User: The target is a thioredoxin family protein from Alphaproteobacteria: MTVRDPSRRTVLLLAAAAATTGPAASIAAAMPRVALVYVREVGCPYCREWDARIGPIYPKTPEGRRAPIREVEKRDVPAAGLTLARPVRYTPTFVLTLDDRELGRIEGYPGEEFFWARLAKLLELLPGE

The starting minibinder has 63 residues: DKLILEYLKERAKFFVYHGDDGQEEKVAENAADLFGIDINSKKYKRGLKEYDKIYQKEKKKKQ

The predicted pose of the binder on its target:
């Protein structure tokens, strides 16, 4: 297997890079594990609105770099390894976590302006700026 | 005050969509935090009452 063709080590490196594409796409690069857990589900109109208005720009913002999005389907929340202050009842729900522990949340998408304002308040809960 | 009412209306629409009565205190507290409203003030208490009015109005529209 690993010795099938030594001249293809470049391909193996690419395959390893491709294998790390999943992990690289989920790279929590060495920092404290901060995430904004975006709990969503199929057929959620407020999720569709967030996906359209915020989703494309979120990773490009200082807020998004500080708290990268972690998408979780609502039905999968119990298995997501999170310590929540209370159950998730609404979609979308955005949970700010530090090492998988809830610091606070935004229940629902309140529109673009209010989403950013609410998120700014949540981020004040993080240690060190 | 215009932004506060916009926020309360949006929150009411959201909770009406989910059929979840009884969220007025959470909404008012979130608004107080967001807009710097003293929770012991008359402004806060008006926000509670205003949210309830808006919620009932939005609930009737859904029906």
């Amino acid at each position: 297997m690993t010795v099938r063709d030594p001249s293809r080590r470049t391909v193996l490196l690419l395959a390893a890079a491709a294998a790390t594409t999943g992990p690289a796409a989920s790279i929590a690069a060495a920092m404290p594990r901060v995430a904004l857990v975006y709990v969503r589900e199929v057929g959620c109109p407020y999720c569709r609105e967030w996906d359209a208005r915020i989703g494309p720009i979120y990773p490009k913002t200082p807020e998004g770099r500080r708290a990268p999005i972690r998408e979780v389907e609502k039905r999968d929340v119990p298995a997501a390894g999170l310590t929540l202050a209370r159950p998730v009842r609404y979609t979308p729900t955005f949970v700010l976590t530090l090492d998988d522990r809830e610091l606070g949340r935004i229940e629902g998408y309140p529109g673009e302006e209010f989403f950013w304002a609410r998120l700014a308040k949540l981020l004040e809960l993080l240690p060190g700026e | 005050d215009k932004l506060i009412l916009e926020y309360l209306k949006e929150r009411a629409k959201f909770f009406v969509y989910h059929g979840d009565d009884g969220q007025e205190e959470k909404v008012a507290e979130n608004a107080a935090d967001l807009f710097g409203i003293d929770i012991n003030s008359k402004k806060y208490k008006r926000g509670l009452k205003e949210y309830d009015k808006i919620y009932q109005k939005e609930k009737k529209k859904k029906q």

Where do they meet?

Expert: Binder helix 1 lies across target P45, Y46, Y90, the E107 to P110 stretch, F114 and R118. The following loop reaches target Y90, and helix 2 meets target E107, A117, R118 and K121. All structures and binding outcomes here are predictions, with no affinity measurements behind them.

User: Each candidate faces the incumbent, the best design so far. What does E10K do in helix 1, where the glutamate rests against target P110?

Expert: Predicted binding is improved, and K10 is carried forward. The lysine lies against target F114, while binder Y7 stops packing against target R118. Its longer hydrocarbon stem may suit the aromatic surface.

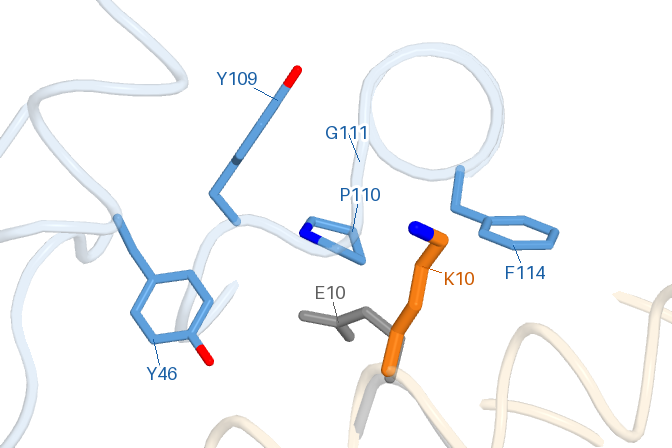
E10K near target P110 and F114, with the old side chain gray, the new one orange and target residues blue. Here and below, any dashes link polar atoms that lie close in one sampled model; the discussion ignores those that don't recur across predictions.

User: Binder R11 hydrogen-bonds to the backbone of target E107 but sits near target R118, another positive charge. What about R11F?

Expert: This candidate underperforms in silico. The ring meets target P110, but the hydrogen bond goes and binder K10 loses target F114. A rigid ring may fit too awkwardly to repay those losses.

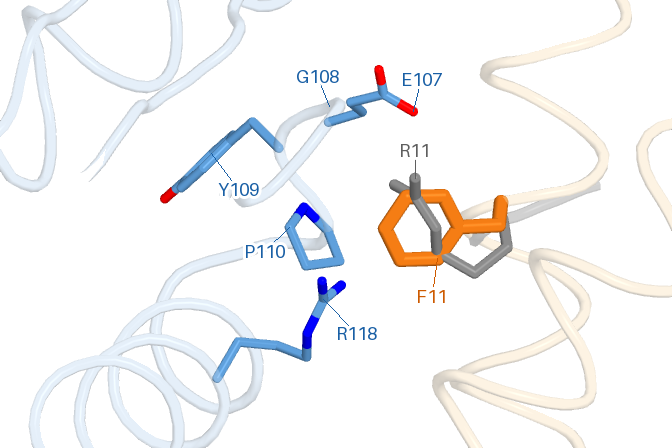
R11F with target E107, P110 and R118.

User: In helix 2, D33 forms a salt bridge with target K121. How does D33W fare?

Expert: Predicted affinity decreases sharply. Tryptophan touches target K121 and L122, which apparently cannot make up for the lost charge pair or the added bulk.

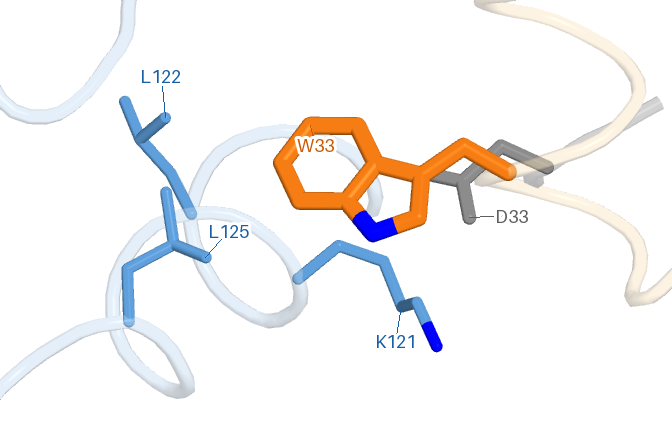
D33W beside target K121, L122 and L125.

User: F14, in helix 1, nestles among target Y46, Y90, E107 and G108. What happens with F14Q?

Expert: The replacement is predicted to be severely damaging, and no reliable binding mode emerges. A polar amide probably cannot fill this aromatic niche as a phenyl ring does.

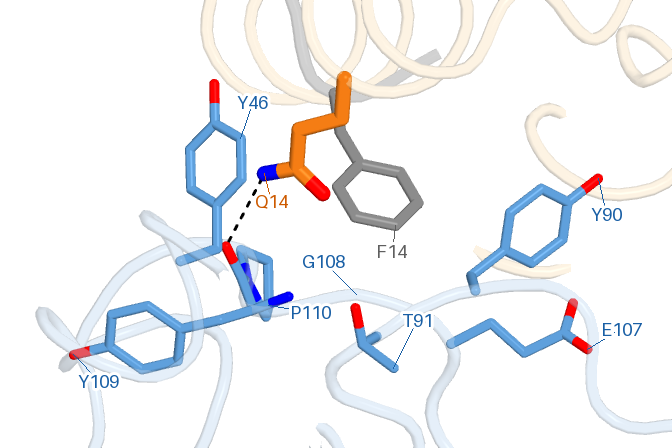
F14Q among target Y46, Y90, E107 and G108.

User: Y7, on the same helix, contacts target F114 and hydrogen-bonds to target R118. And Y7R?

Expert: Predicted binding is greatly reduced, leaving the binder's placement uncertain. The likely costs are a lost ring and a positive charge beside target R118.

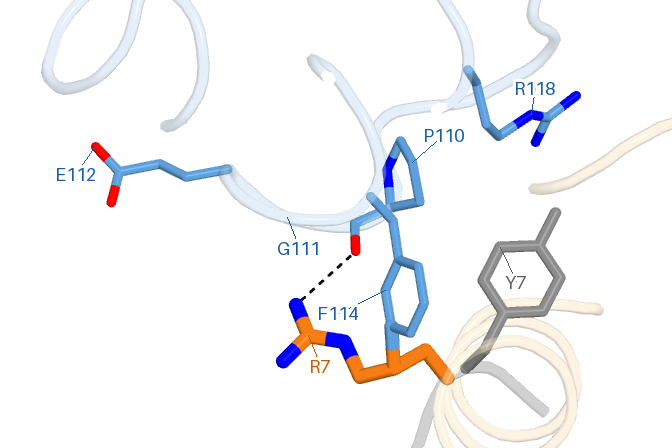
Y7R near target P110, F114 and R118.

User: What if Y7V puts valine in place of that tyrosine?

Expert: It falls far below the incumbent in silico, with no dependable docking. Valine is uncharged, so the problem shared with arginine is plausibly the loss of tyrosine's ring and hydroxyl.

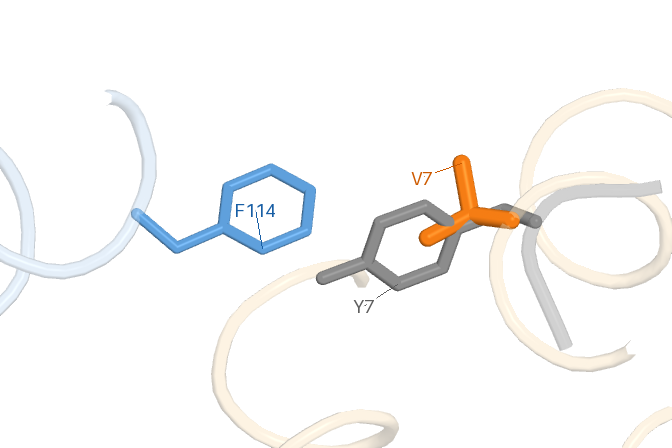
Y7V and target F114, with the old binder overlaid on the new pose.

User: Binder K10 leans on target F114. What comes of K10W?

Expert: The modelled interface deteriorates badly, and its contacts cannot be trusted. This position accommodates flexible glutamate or lysine, so the indole may simply be too bulky.

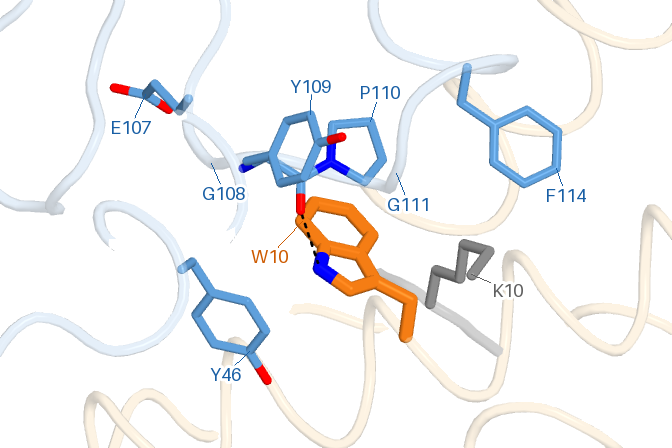
K10W with target Y46, P110 and F114.

User: How about F14H, exchanging the ring that sits between target Y46 and Y90?

Expert: Expected affinity drops steeply, and the binder finds no convincing position. Together with the glutamine result, this suggests a need for a hydrophobic ring, which the smaller, more polar histidine does not meet.

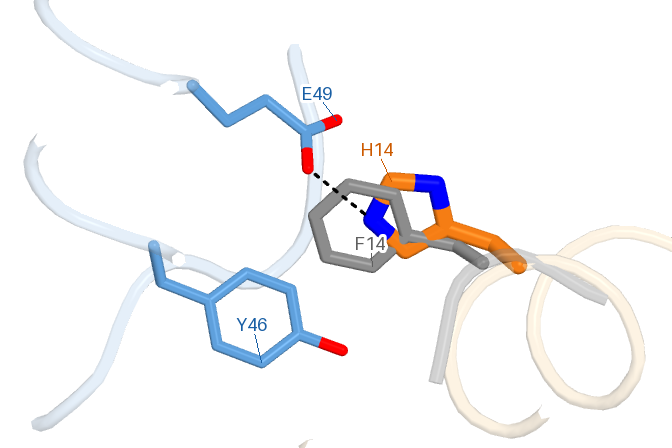
F14H with target Y46 and E49, the old binder superimposed on the new pose.

User: In the incumbent's loop, D20 touches and hydrogen-bonds to target Y90 and pairs with target R89. What does D20E do?

Expert: Predicted binding is reduced. Glutamate keeps the salt bridge and the packing but loses the hydrogen bond, perhaps because the extra methylene misplaces its carboxylate.

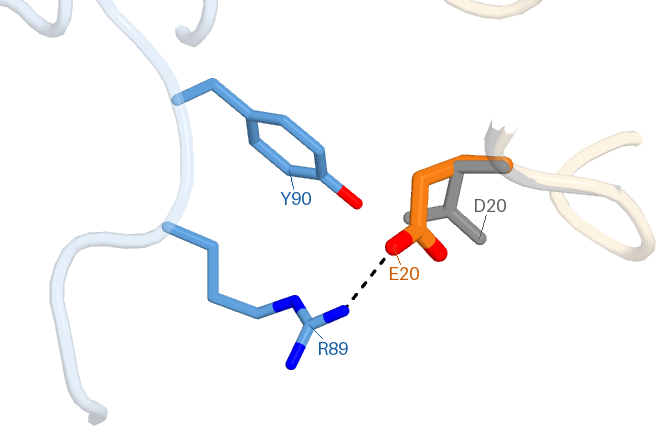
D20E beside target R89 and Y90.

User: H18, late in helix 1, also lies against target Y90. What about H18Q?

Expert: This candidate outperforms the incumbent in silico, so Q18 joins K10. Glutamine still touches target Y90, and binder Y7 regains its packing against target R118. The helix may settle more comfortably, though the local contacts do not explain the gain.

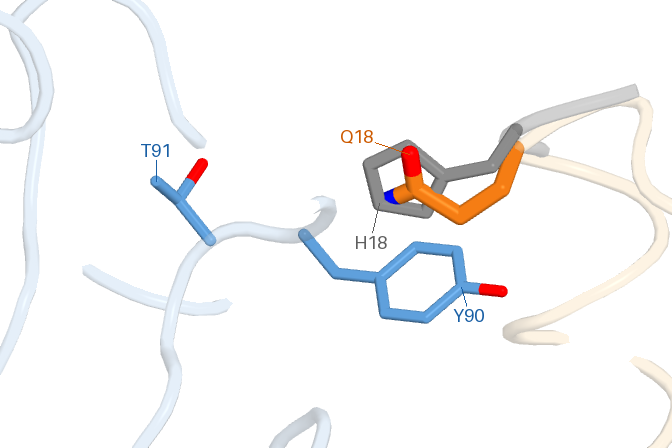
H18Q beside target Y90 and T91.

User: Binder F15 is another neighbour of target Y90. How does F15M compare?

Expert: Computed affinity decreases. Methionine keeps that contact and binder Y7 gains target P110, but binder N30 loses target R118. Ring against ring is probably the better match here.

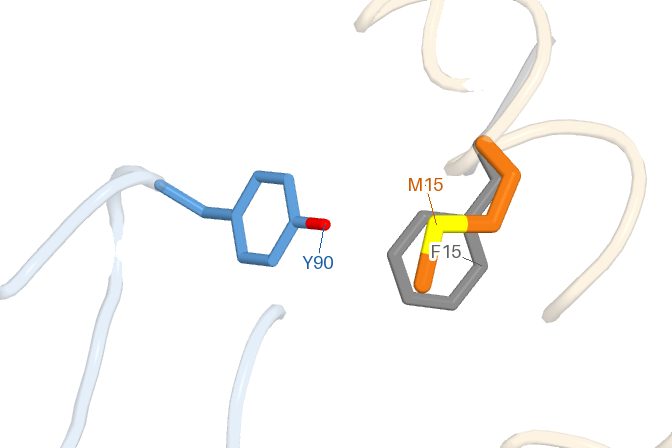
F15M next to target Y90.

User: L3, early in helix 1, only grazes target F114. What follows from L3R?

Expert: It is predicted to be highly damaging, and the complex has no well-defined arrangement. Such a marginal contact does not explain so large an effect; leucine might help support the binder's own fold.

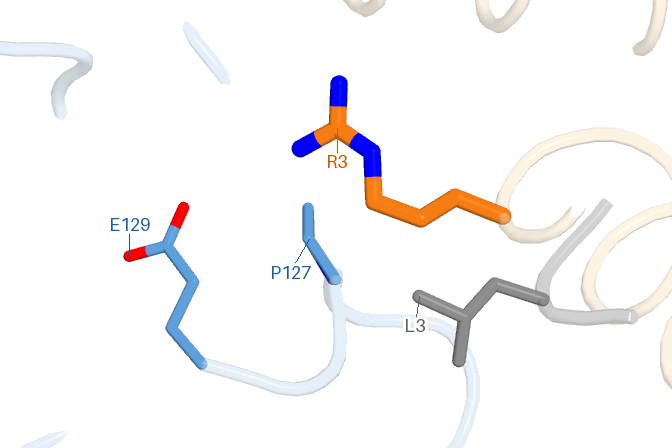
L3R with target P127 and E129, the old binder overlaid on the new pose.

User: Binder R11 still bonds to the backbone of target E107, close to target R118. What does R11M give?

Expert: The modelled interface improves, and M11 is kept alongside K10 and Q18. Both M11 and binder Y7 now contact target P110, although binder D20 loses its salt bridge to target R89. Phenylalanine also removes the charge and reaches that proline, so methionine's slimmer, flexible shape may be what matters.

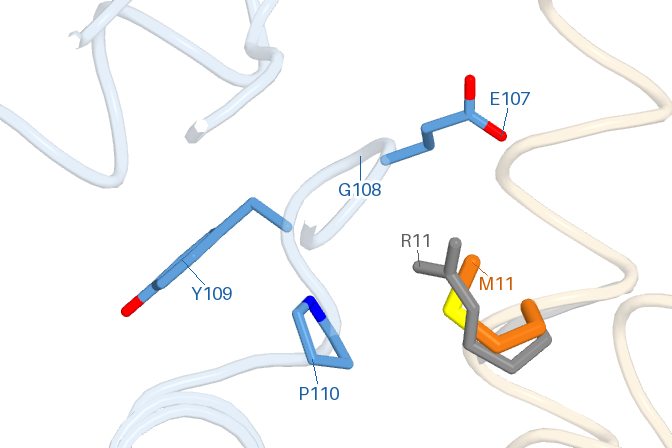
R11M along target E107 to P110.

User: In helix 2, L34 rests on target A117 and R118. And L34F?

Expert: It underperforms by a wide margin in silico. The ring keeps both contacts and adds target F114, and binder D20 recovers its bridge to target R89. These contacts leave the result unexplained, though crowding is possible.

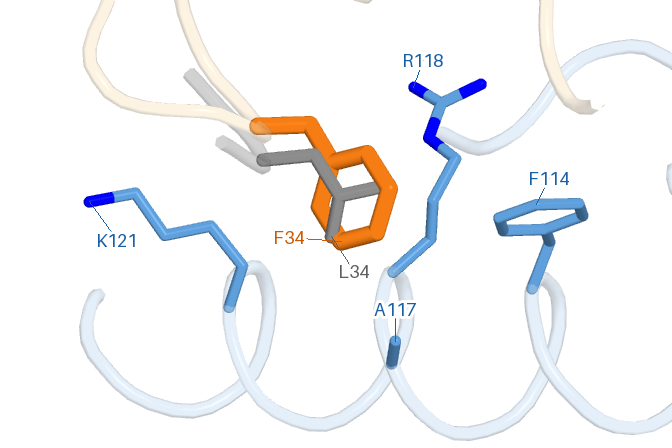
L34F among target F114, A117, R118 and K121.

User: K26, also in helix 2, forms a salt bridge with target E107 near the positive target R86. What about K26R?

Expert: Predicted binding is essentially unchanged, and the incumbent keeps K26. Arginine retains the bridge and touches target R86, still a like charge. Binder Q23 gains a hydrogen bond to target Y90 while binder D20 stops packing there, so the changes may cancel.

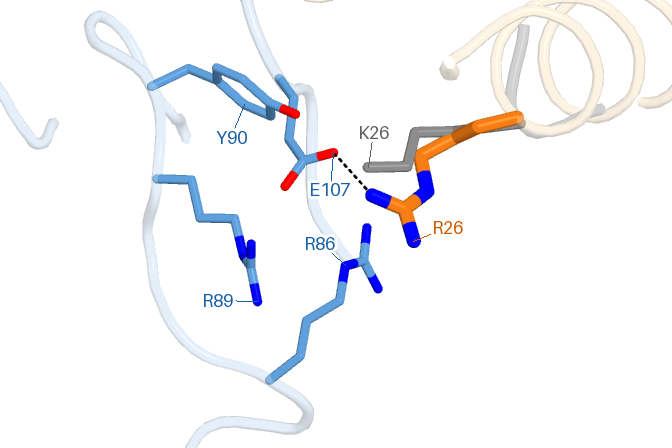
K26R with target R86, Y90 and E107.

User: Binder Y7 now touches target P110, F114 and R118, hydrogen-bonding to the arginine. What does Y7R do in this setting?

Expert: Predicted affinity again decreases greatly, with no trustworthy placement. The replacements adopted since the earlier Y7R candidate do not appear to make the tyrosine dispensable.

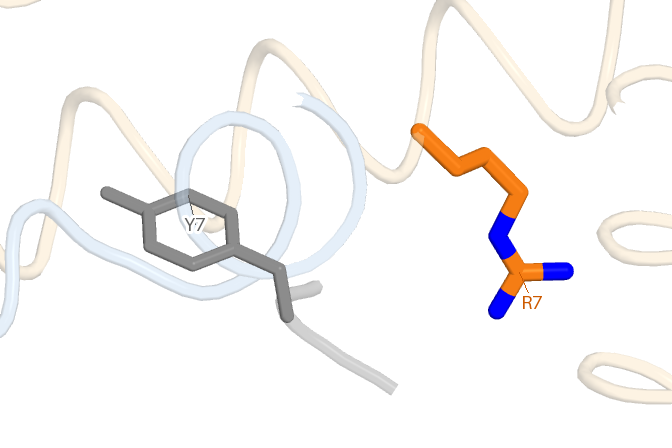
Y7R with the old binder overlaid on the new pose and no target residue near enough to draw.

User: Which design comes out best overall?

Expert: The one carrying E10K, R11M and H18Q, which far outperforms the start in silico and has a confidently modelled interface: DKLILEYLKKMAKFFVYQGDDGQEEKVAENAADLFGIDINSKKYKRGLKEYDKIYQKEKKKKQ

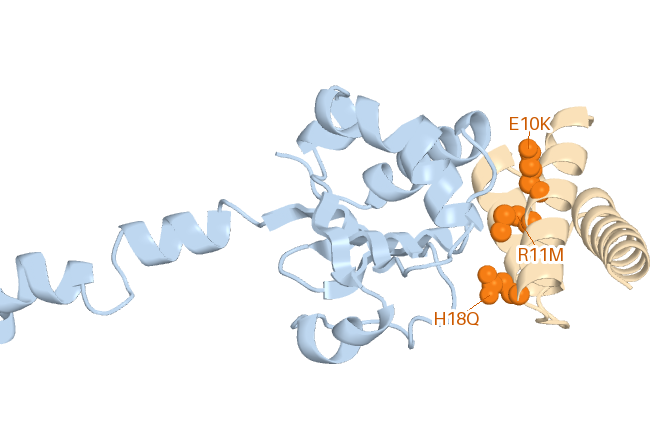
The final complex, with the target pale blue, the binder pale orange and the side chains changed by E10K, R11M and H18Q as orange spheres.

User: What does this target want from a binder?

Expert: The predictions favor two aromatic anchors on helix 1: Y7 against target P110, F114 and R118, and F14 among target Y46, Y90 and G108. Between them, flexible K10 and M11 cover target P110, with K10 also reaching target F114. Around target Y90, they favor phenylalanine at binder position 15, glutamine at 18 and a short, hydrogen-bonding aspartate at 20. On helix 2, either lysine or arginine at 26 pairs with target E107, and leucine at 34 suits target A117 and R118.

They disfavor giving up either anchor, placing bulky rings at binder positions 10, 11, 33 or 34, and putting arginine at 3. Extra contacts alone do not ensure better predicted binding.